Mutations in a minibinder against a Corynebacterium DUF4365 domain-containing protein

The surface that the binder covered on the DUF4365 domain-containing protein from Corynebacterium was assembled from loops, strands and helices, and it mixed nonpolar side chains with charged and polar ones. The binder was an 81-residue helical miniprotein that presented its first two helices to this surface. All structures and binding outcomes described here came from computational models, and none was measured in an experiment.

Target sequence: MLLTTNPPSAAKEDLSVAYMMQLAANHGVNFSKRDKDFIAIDGSVEFAEADLRIQLKTTAEEKYWNDSFSYYLEPKWLKKWSQNLSPTMLVILTVNSPLDDKSAHTPFFEINEDNYLVRGRAYWIRVDDIAQEHVKNSEKGKTVSLNQSNRIDDTTLNHWHEILLENFGWKEV

Starting binder sequence: SSFIFALHNIVDEFIDIAEDIDDDELNDLADETRKAFQELKQFVKAHGGGDPDDDDEEEEMELLMKLLELIEEFIELLEKH

Backbone model:
């Protein structure tokens, strides 16, 4: 029985935000969500030097089971991202089952004696540079591939910080 | 000490605000402001690894003043909306 007052799409958005907040908290940085219209799922990872832009998407469950998948970037997203001054990362969270599917054998969220577990895979790709190059020659969308090399892990935020610093000409030792 | 980071965040917010309002005049001014910031950033990146000479410092100031004027114009235009 679901005790639900939210539509499943709103629950997926909340999950992506929660994922980003957990990821940021694990590295001692803040994630702030933007309350924008239909593109207001985006937010920022707040590094000491500047903000890094995040665009959040949660996808269909079939992508969770694949080691790689294609993702279509809409023309309006590419236009927006091409204008961003901050490095911008698209973060895609795939989940193993629909949130409203009572018949799921393997639950999306599990609490057991030692663990609290979310069955999701998160992927990232930098899209500001892709968009900047793409819009020079096209007003159409673009398909990208995401695979295991795009998986978010515990080194990813450090890598994003390096990208932020490089974007402003700040060199690390 | 790098004012470029603070300006970057401000101009990025202006781009978002203009897009949200979806006014042609605001979007055009936001795009001009973005381009002015890119010029300043590229100049600082090209020369910021070392000490600027007097000519470099003057050009950086001109680029900064251009950007600040555009920021002021954007704020004034936004207040009319």
């Amino acid at each position: 029985m679901l005790l639900t007052t939210n539509p499943p799409s709103a629950a997926k958005e909340d999950l992506s935000v929660a994922y980003m907040m957990q990821l940021a908290a694990n590295h001692g940085v803040n994630f702030s969500k933007r309350d924008k219209d239909f593109i207001a799922i985006d937010g920022s990872v707040e590094f000491a030097e500047a903000d890094l832009r995040i665009q959040l998407k949660t996808t269909a469950e079939e992508k969770y089971w694949n080691d790689s998948f294609s993702y279509y970037l809409e023309p309006k997203w590419l236009k927006k991202w091409s204008q961003n001054l901050s490095p911008t990362m698209l973060v895609i969270l795939t989940v193993n089952s629909p949130l409203d599917d009572k018949s799921a054998h393997t639950p999306f969220f599990e609490i057991n004696e030692d663990n609290y577990l979310v069955r999701g895979r998160a992927y990232w790709i930098r899209v500001d540079d892709i968009a900047q190059e793409h819009v020079k020659n096209s007003e159409k969308g673009k398909t990208v591939s995401l695979n295991q090399s795009n998986r978010i892990d515990d080194t990813t935020l450090n890598h994003w910080h390096e990208i932020l610093l490089e974007n402003f000409g700040w060199k690390e030792v | 000490s790098s004012f470029i980071f603070a300006l970057h965040n401000i101009v990025d917010e202006f781009i978002d605000i203009a897009e949200d309002i979806d006014d042609d005049e605001l979007n055009d001014l936001a795009d001009e402001t973005r381009k002015a910031f890119q010029e300043l950033k590229q100049f600082v990146k090209a020369h910021g690894g070392g000490d600027p000479d007097d000519d470099d410092e003057e050009e950086e100031m001109e680029l900064l003043m251009k950007l600040l004027e555009l920021i002021e114009e954007f704020i004034e235009l936004l207040e009319k909306h």

On the binder's first helix, F5 lay against target E49, A50, F168 and W170, while H8 and D12 hydrogen-bonded to the target loop containing L85 and S86. Acidic residues along that helix paired with target R34, K36, R53 and K80. The second helix covered target Q83, L85, F168 and G169. This design was the initial reference. Each step was made from the current reference and compared with it, and only a variant that outperformed it took its place.

In step 1, D20Y+F37M was predicted to be neutral. Binder D20, on the first helix, had formed a salt bridge with target K36, and the tyrosine leaned against target D37 instead. On the second helix, methionine kept the contact that binder F37 had made with target L85 but lost the one with F168. Neither lost interaction appeared essential in this combination, and the reference was unchanged.

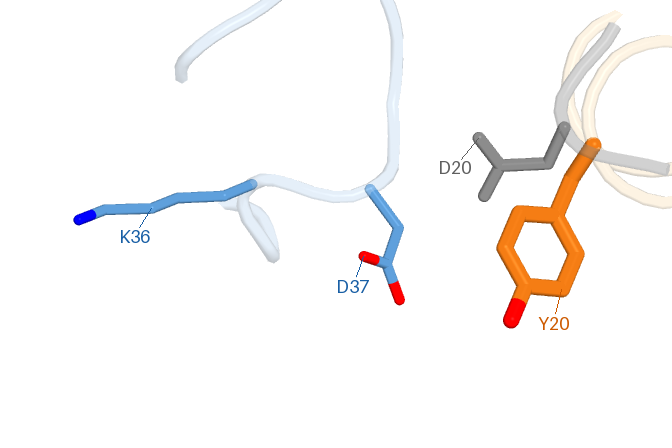
Binder D20Y near target K36 and D37, with the old side chain in gray, the new one in orange and the target residues in blue. These views use one predicted model apiece and draw its polar contacts as dashes; a bond that most other predictions lack is treated as absent in the text.

Step 2 introduced R34N+F37L, and predicted affinity fell. On the second helix, binder R34 had rested on target Q83 and L85, and binder F37 on target L85 and F168. Both replacements were smaller and may have left L85 less well covered, but the variant could not be placed reliably on the target, so its contacts were unknown.

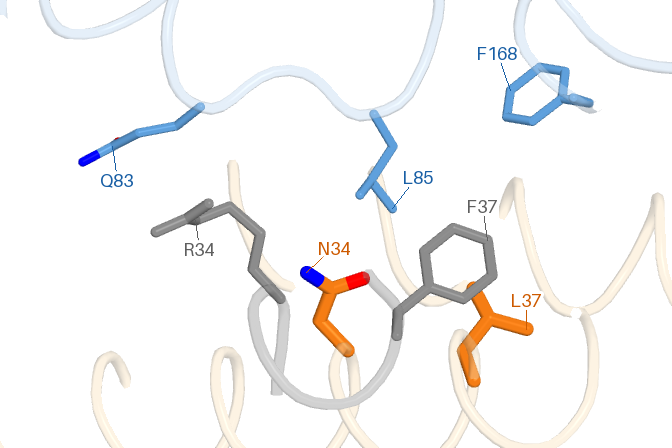
Binder R34N+F37L with target Q83, L85 and F168.

R34I, alone in step 3, was predicted to be deleterious. No dependable binding arrangement emerged, but this time the loss could be assigned to binder position 34. Arginine can lay its long, flexible chain across a leucine while keeping a polar tip exposed. A short, branched isoleucine plausibly could not cover target Q83 and L85 in the same way, despite being nonpolar.

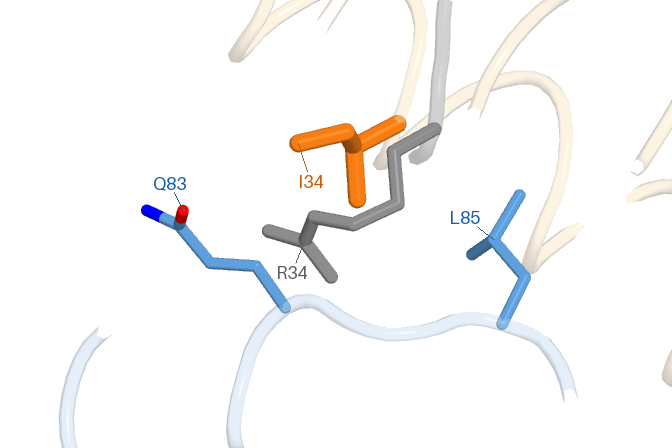
Binder R34I beside target Q83 and L85.

With D16E+D20E in step 4, predicted affinity was lower. Binder D16, on the first helix, had made salt bridges with target R34, R53 and K80, and both aspartates had touched target K36. Glutamate preserves the charge but carries it one methylene group farther out, which may have spoiled the fit among these basic residues. The modelled complex was too uncertain to confirm this.

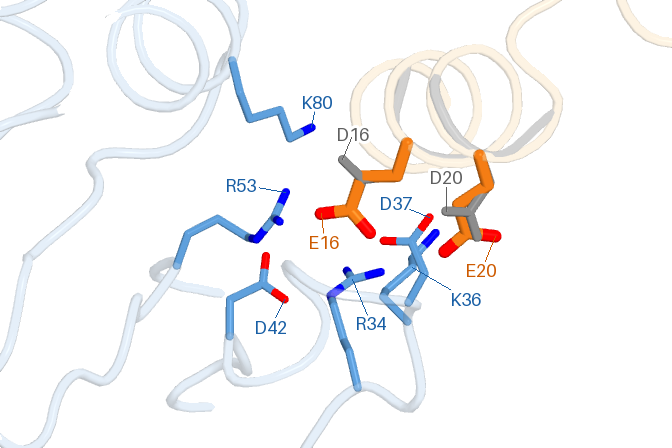
Binder D16E+D20E, overlaid on the earlier design's pose, with target R34, K36, R53 and K80.

Step 5, D20W+K45P, left predicted affinity about the same. Tryptophan gave up the salt bridge to target K36 and only grazed target D37, again suggesting that the binder did not depend on an acid at position 20. Binder K45, on the second helix, had touched target G169, whereas proline made no lasting contact. Elsewhere, binder K41 gained a hydrogen bond to the backbone of target N167 while some first-helix contacts were lost, so gains and losses may have balanced. The mutations were not kept.

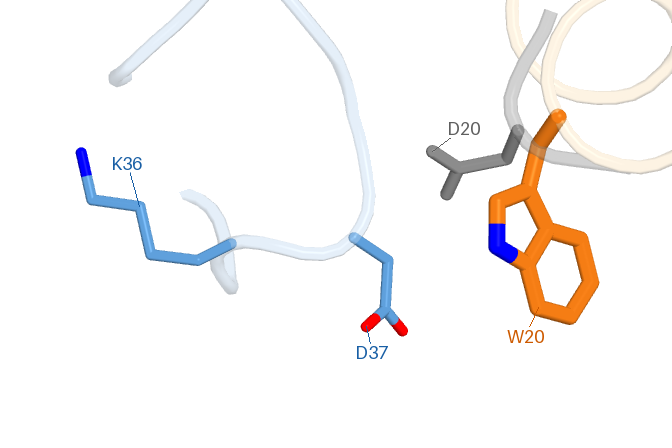
Binder D20W with target K36 and D37.

The D16E+E76A variant of step 6 underperformed in silico. It had no well-defined position on the target. Binder E76, on the third helix, had made no persistent target contact, so disturbance of the binder D16 salt bridges was the likelier cause, although an effect of E76A on the binder's own fold could not be excluded.

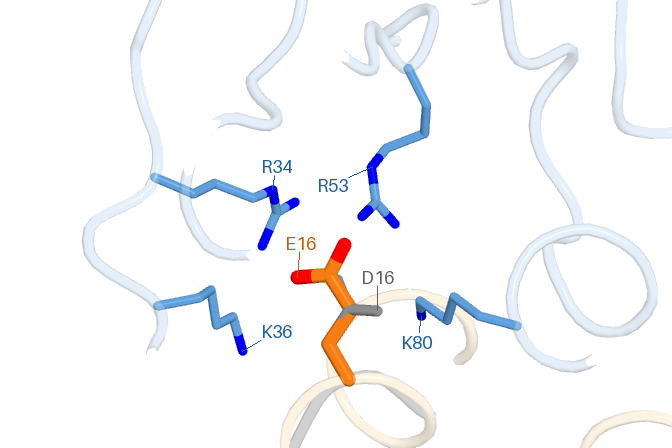
Binder D16E, overlaid on the earlier design's pose, among target R34, K36, R53 and K80.

In step 7, K45R alone produced no clear change in predicted affinity. Arginine retained the positive charge of the binder lysine that had lain against target G169. The placement of this variant was uncertain, however, so nothing could be said about the arginine's partners. The starting design remained the reference.

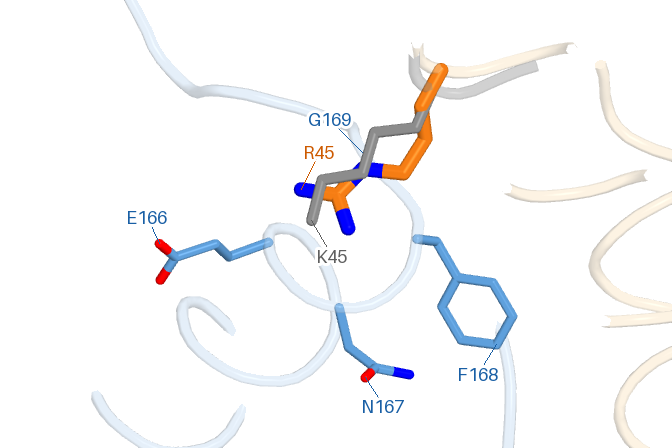
Binder K45R near target E166, N167, F168 and G169.

Step 8 combined D16E+Q38F, and predicted affinity decreased. Binder Q38, on the second helix, had been in contact with target L85, and no trustworthy complex showed what phenylalanine did in its place. Because D16E had also been present in the losses of steps 4 and 6, the result said little about Q38F itself.

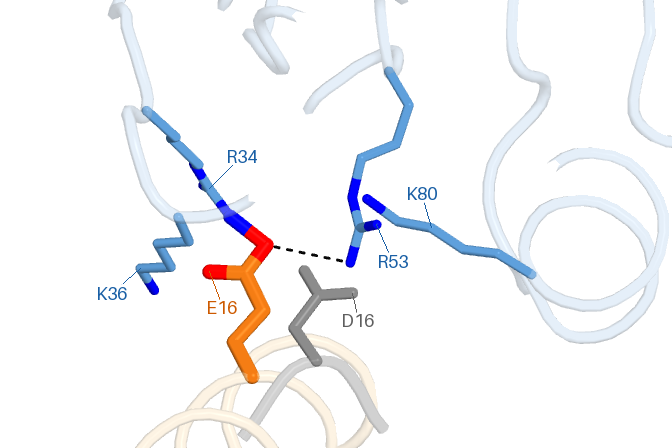
Binder D16E with target R34, K36, R53 and K80.

D12F+I15S, in step 9, was predicted to be deleterious. Binder D12 had formed a salt bridge with target R53 and hydrogen bonds with the L85 and S86 loop, while binder I15 had rested against target Q83 and L85. The pair thus put a nonpolar ring at a polar site and a small polar group at a packing site on the first helix. Either mismatch could have mattered, and the new contacts could not be established.

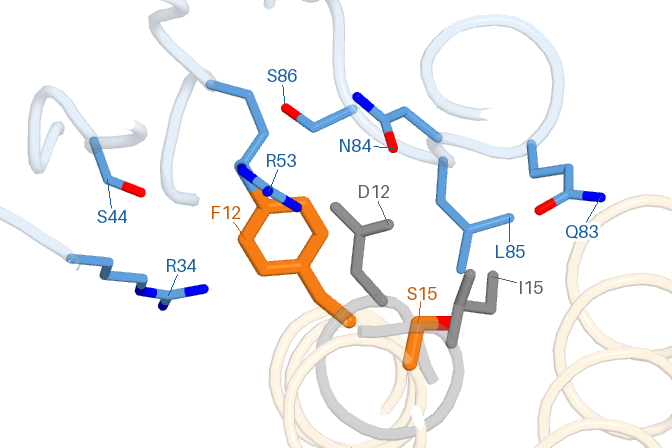
Binder D12F+I15S with target R53, Q83, L85 and S86.

Step 10 made the single mutation H8Y, and predicted affinity rose sharply. The binder histidine had lain against target L85, S86 and F168 and hydrogen-bonded to the L85 and S86 loop. Tyrosine gave up those bonds, kept the packing and also reached target A50. Binder D12 lost its bonds to the loop backbone, while binder K41 gained one to the backbone of target L85 and binder K45 formed a salt bridge with target E166. The larger ring probably filled the space between target A50, L85 and F168 better and helped seat the second helix. H8Y was carried forward in the new reference.

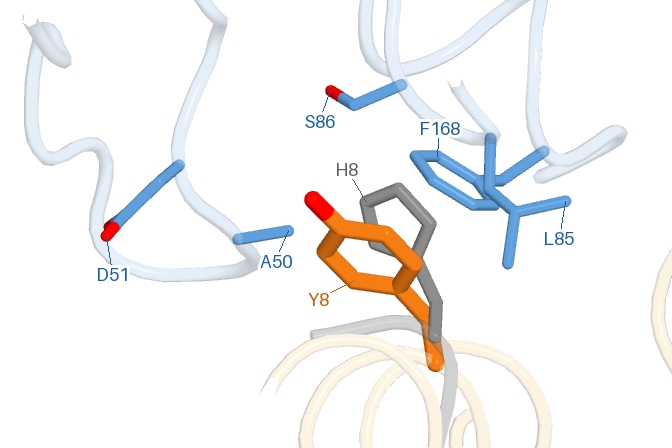
Binder H8Y among target A50, D51, L85, S86 and F168.

In step 11, I4V+N9I gave a much lower predicted affinity. On the first helix, binder I4 had only brushed target F168, and binder N9 had been in similarly light contact with target E49 and A50. Such slight contacts did not explain so large a loss, and the variant yielded no reliable complex to inspect.

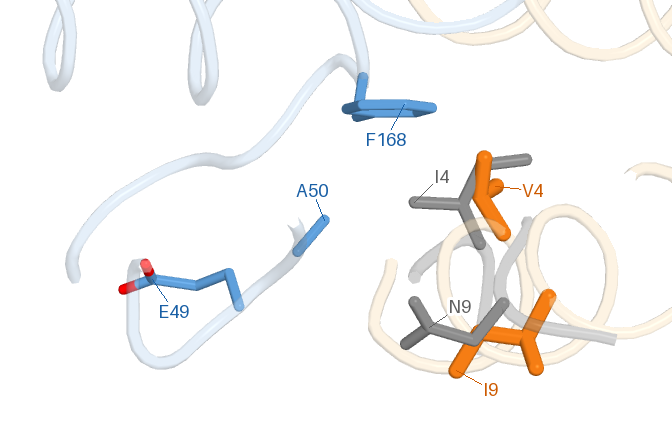
Binder I4V+N9I with target E49, A50 and F168.

Step 12, F5R+Q38W, was predicted to be strongly deleterious. Binder F5 had nestled against target E49, A50, F168 and W170, and a charged arginine was probably a poor substitute in this partly aromatic site. Tryptophan at binder position 38 also added considerable bulk next to target L85. The two effects could not be separated, and the binder's placement was unresolved.

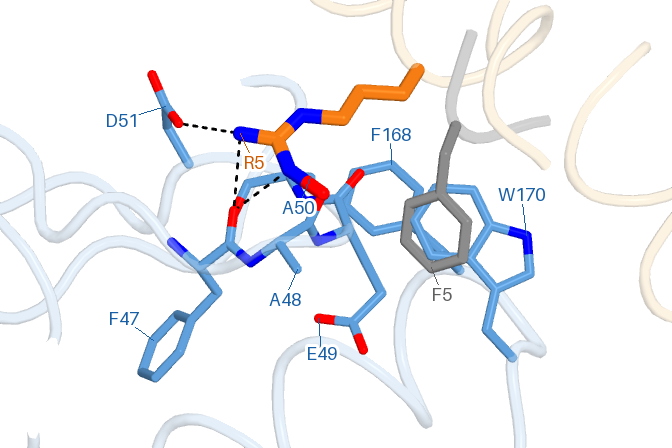
Binder F5R with target E49, A50, F168 and W170.

With D16E+R34N in step 13, predicted affinity fell steeply. In the reference, binder D16 retained a salt bridge only with target R34, while the binder's own R34 still lay across target Q83 and L85. The variant's contacts could not be assigned, but the result agreed with every earlier mutation at either position.

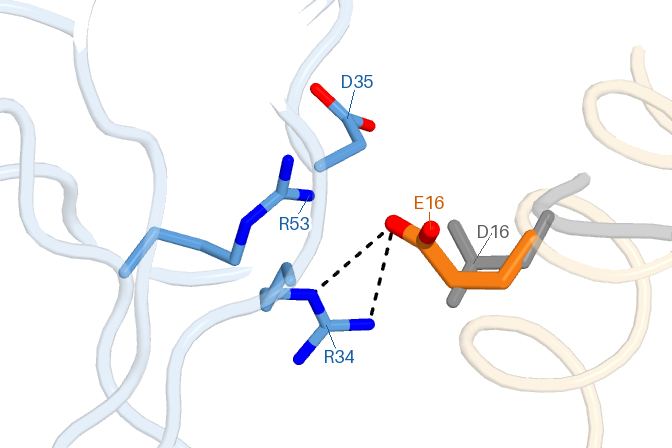
Binder D16E near target R34, D35 and R53.

N9S+F37L, in step 14, underperformed in silico by a wide margin. Serine kept only a faint contact with target A50. Leucine scarcely reached target L85 and missed F168, both of which binder F37 had covered. The binder shifted, with its F5 and Y8 both losing contact with target A50. Methionine at position 37 had also lost F168 in step 1 without a net penalty, so poorer coverage of L85 or the change at position 9 seemed the more likely cause.

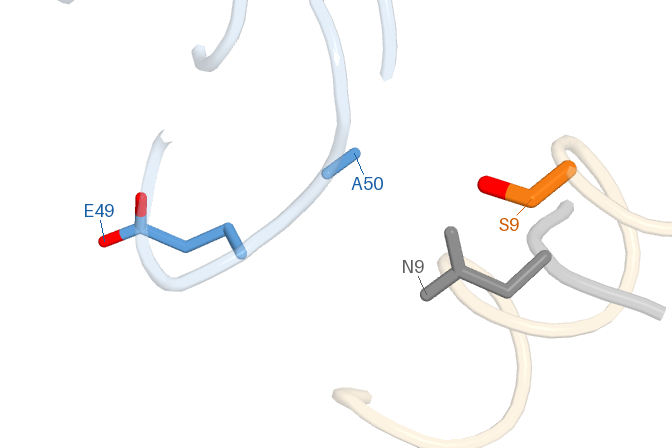
Binder N9S beside target E49 and A50.

Step 15 introduced Y8N+Q38K, and predicted affinity was lower. Asparagine still touched target L85 and F168 and hydrogen-bonded to S86, but it no longer reached A50. Lysine lay against target L85, as the glutamine had. The binder moved, losing the bond from its K41 to the target L85 backbone and the salt bridge from its K45 to target E166. This reversed the contacts gained in step 10, which pointed to removal of the tyrosine ring, although Q38K may have contributed.

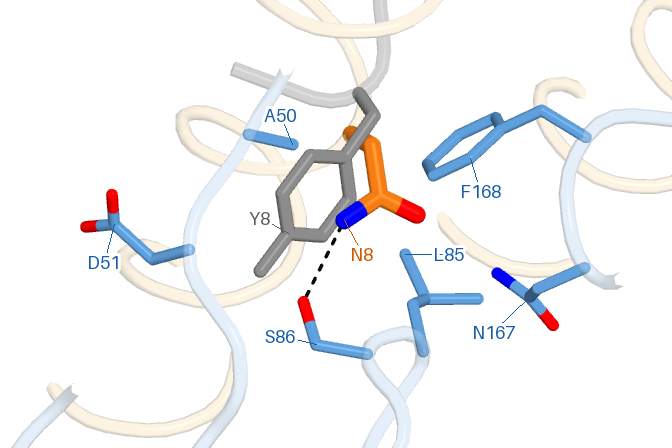
Binder Y8N with target A50, L85, S86 and F168.

In step 16, I4M+K45R was predicted to be beneficial. Methionine settled against target F168, which the shorter isoleucine had only skimmed. Arginine kept the salt bridge to target E166, added one to D129 and touched N167, though it also came near the like charge of target R126. Binder F5 gained contact with target L164 and L165, and binder Y8 hydrogen-bonded to target D51. K45R had been neutral before H8Y was present, so the gain could have come from the methionine, from the arginine in its new setting, or from both. Both mutations entered the reference.

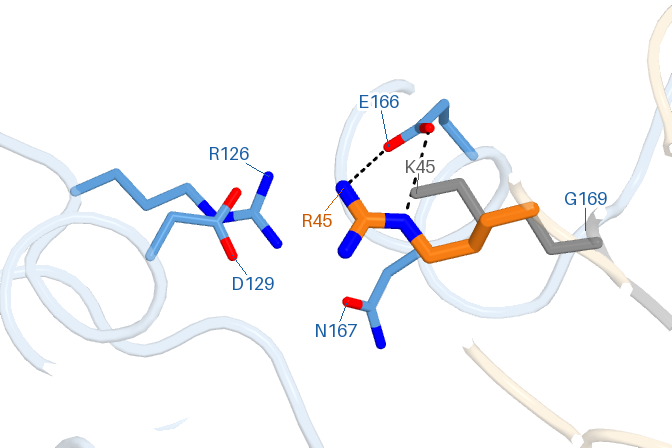
Binder K45R among target R126, D129, E166, N167 and G169.

Step 17 added N9H+Q38F, and predicted affinity increased. Histidine kept the hydrogen bond that binder N9 had by then formed with the backbone of target E49, and its ring also lay against A50. Phenylalanine maintained the contact with target L85 and extended to Q132. Binder K41 exchanged its hydrogen bond to the target L85 backbone for one to N167 and now rested on L85. Both rings plausibly broadened the packed surface, though neither was tested alone. This variant became the reference.

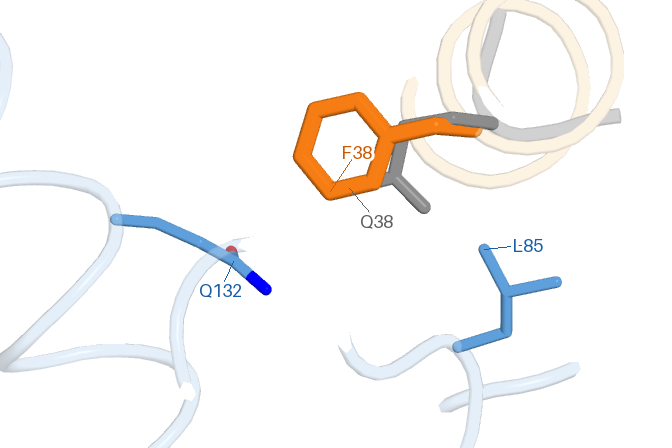
Binder Q38F with target L85 and Q132.

The best design overall was that of step 17, carrying I4M+H8Y+N9H+Q38F+K45R. It far outperformed the starting design in silico, and its interface was modelled with confidence.

Final binder sequence: SSFMFALYHIVDEFIDIAEDIDDDELNDLADETRKAFFELKQFVRAHGGGDPDDDDEEEEMELLMKLLELIEEFIELLEKH

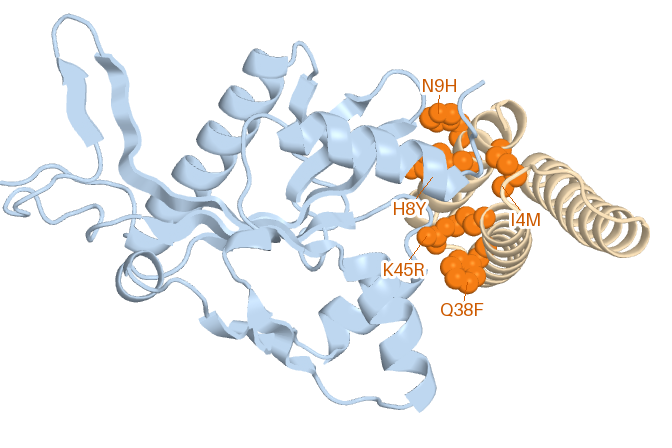
The whole final complex, with the target in pale blue, the binder in pale orange and the side chains that differ from the start as orange spheres.

The predictions favored a binder that closely covered target L85 and F168 and reached across to A50. Tyrosine at binder position 8 had the clearest support, and in the final model it combined this packing with hydrogen bonds to target D51 and R53. Around it, the favored binder had an aromatic F5, a nonpolar V11, a long R34, and F37 and K41 spanning target L85 and F168. Methionine at 4, histidine at 9, phenylalanine at 38 and arginine at 45 were favored as pairs, so their separate contributions remained unknown. Complementary charges bordered this core, with binder D12 facing target R53 and binder R45 facing target D129 and E166, whereas binder position 20 tolerated the loss of its charge.

The predictions disfavored shorter side chains at binder position 34 and every variant containing D16E, although D16 made no steady contact in the final model. They also disfavored combinations that removed the ring at 5 or 8, put leucine at 37, or introduced D12F+I15S or I4V+N9I. Apart from R34I, these cautions all rested on paired mutations.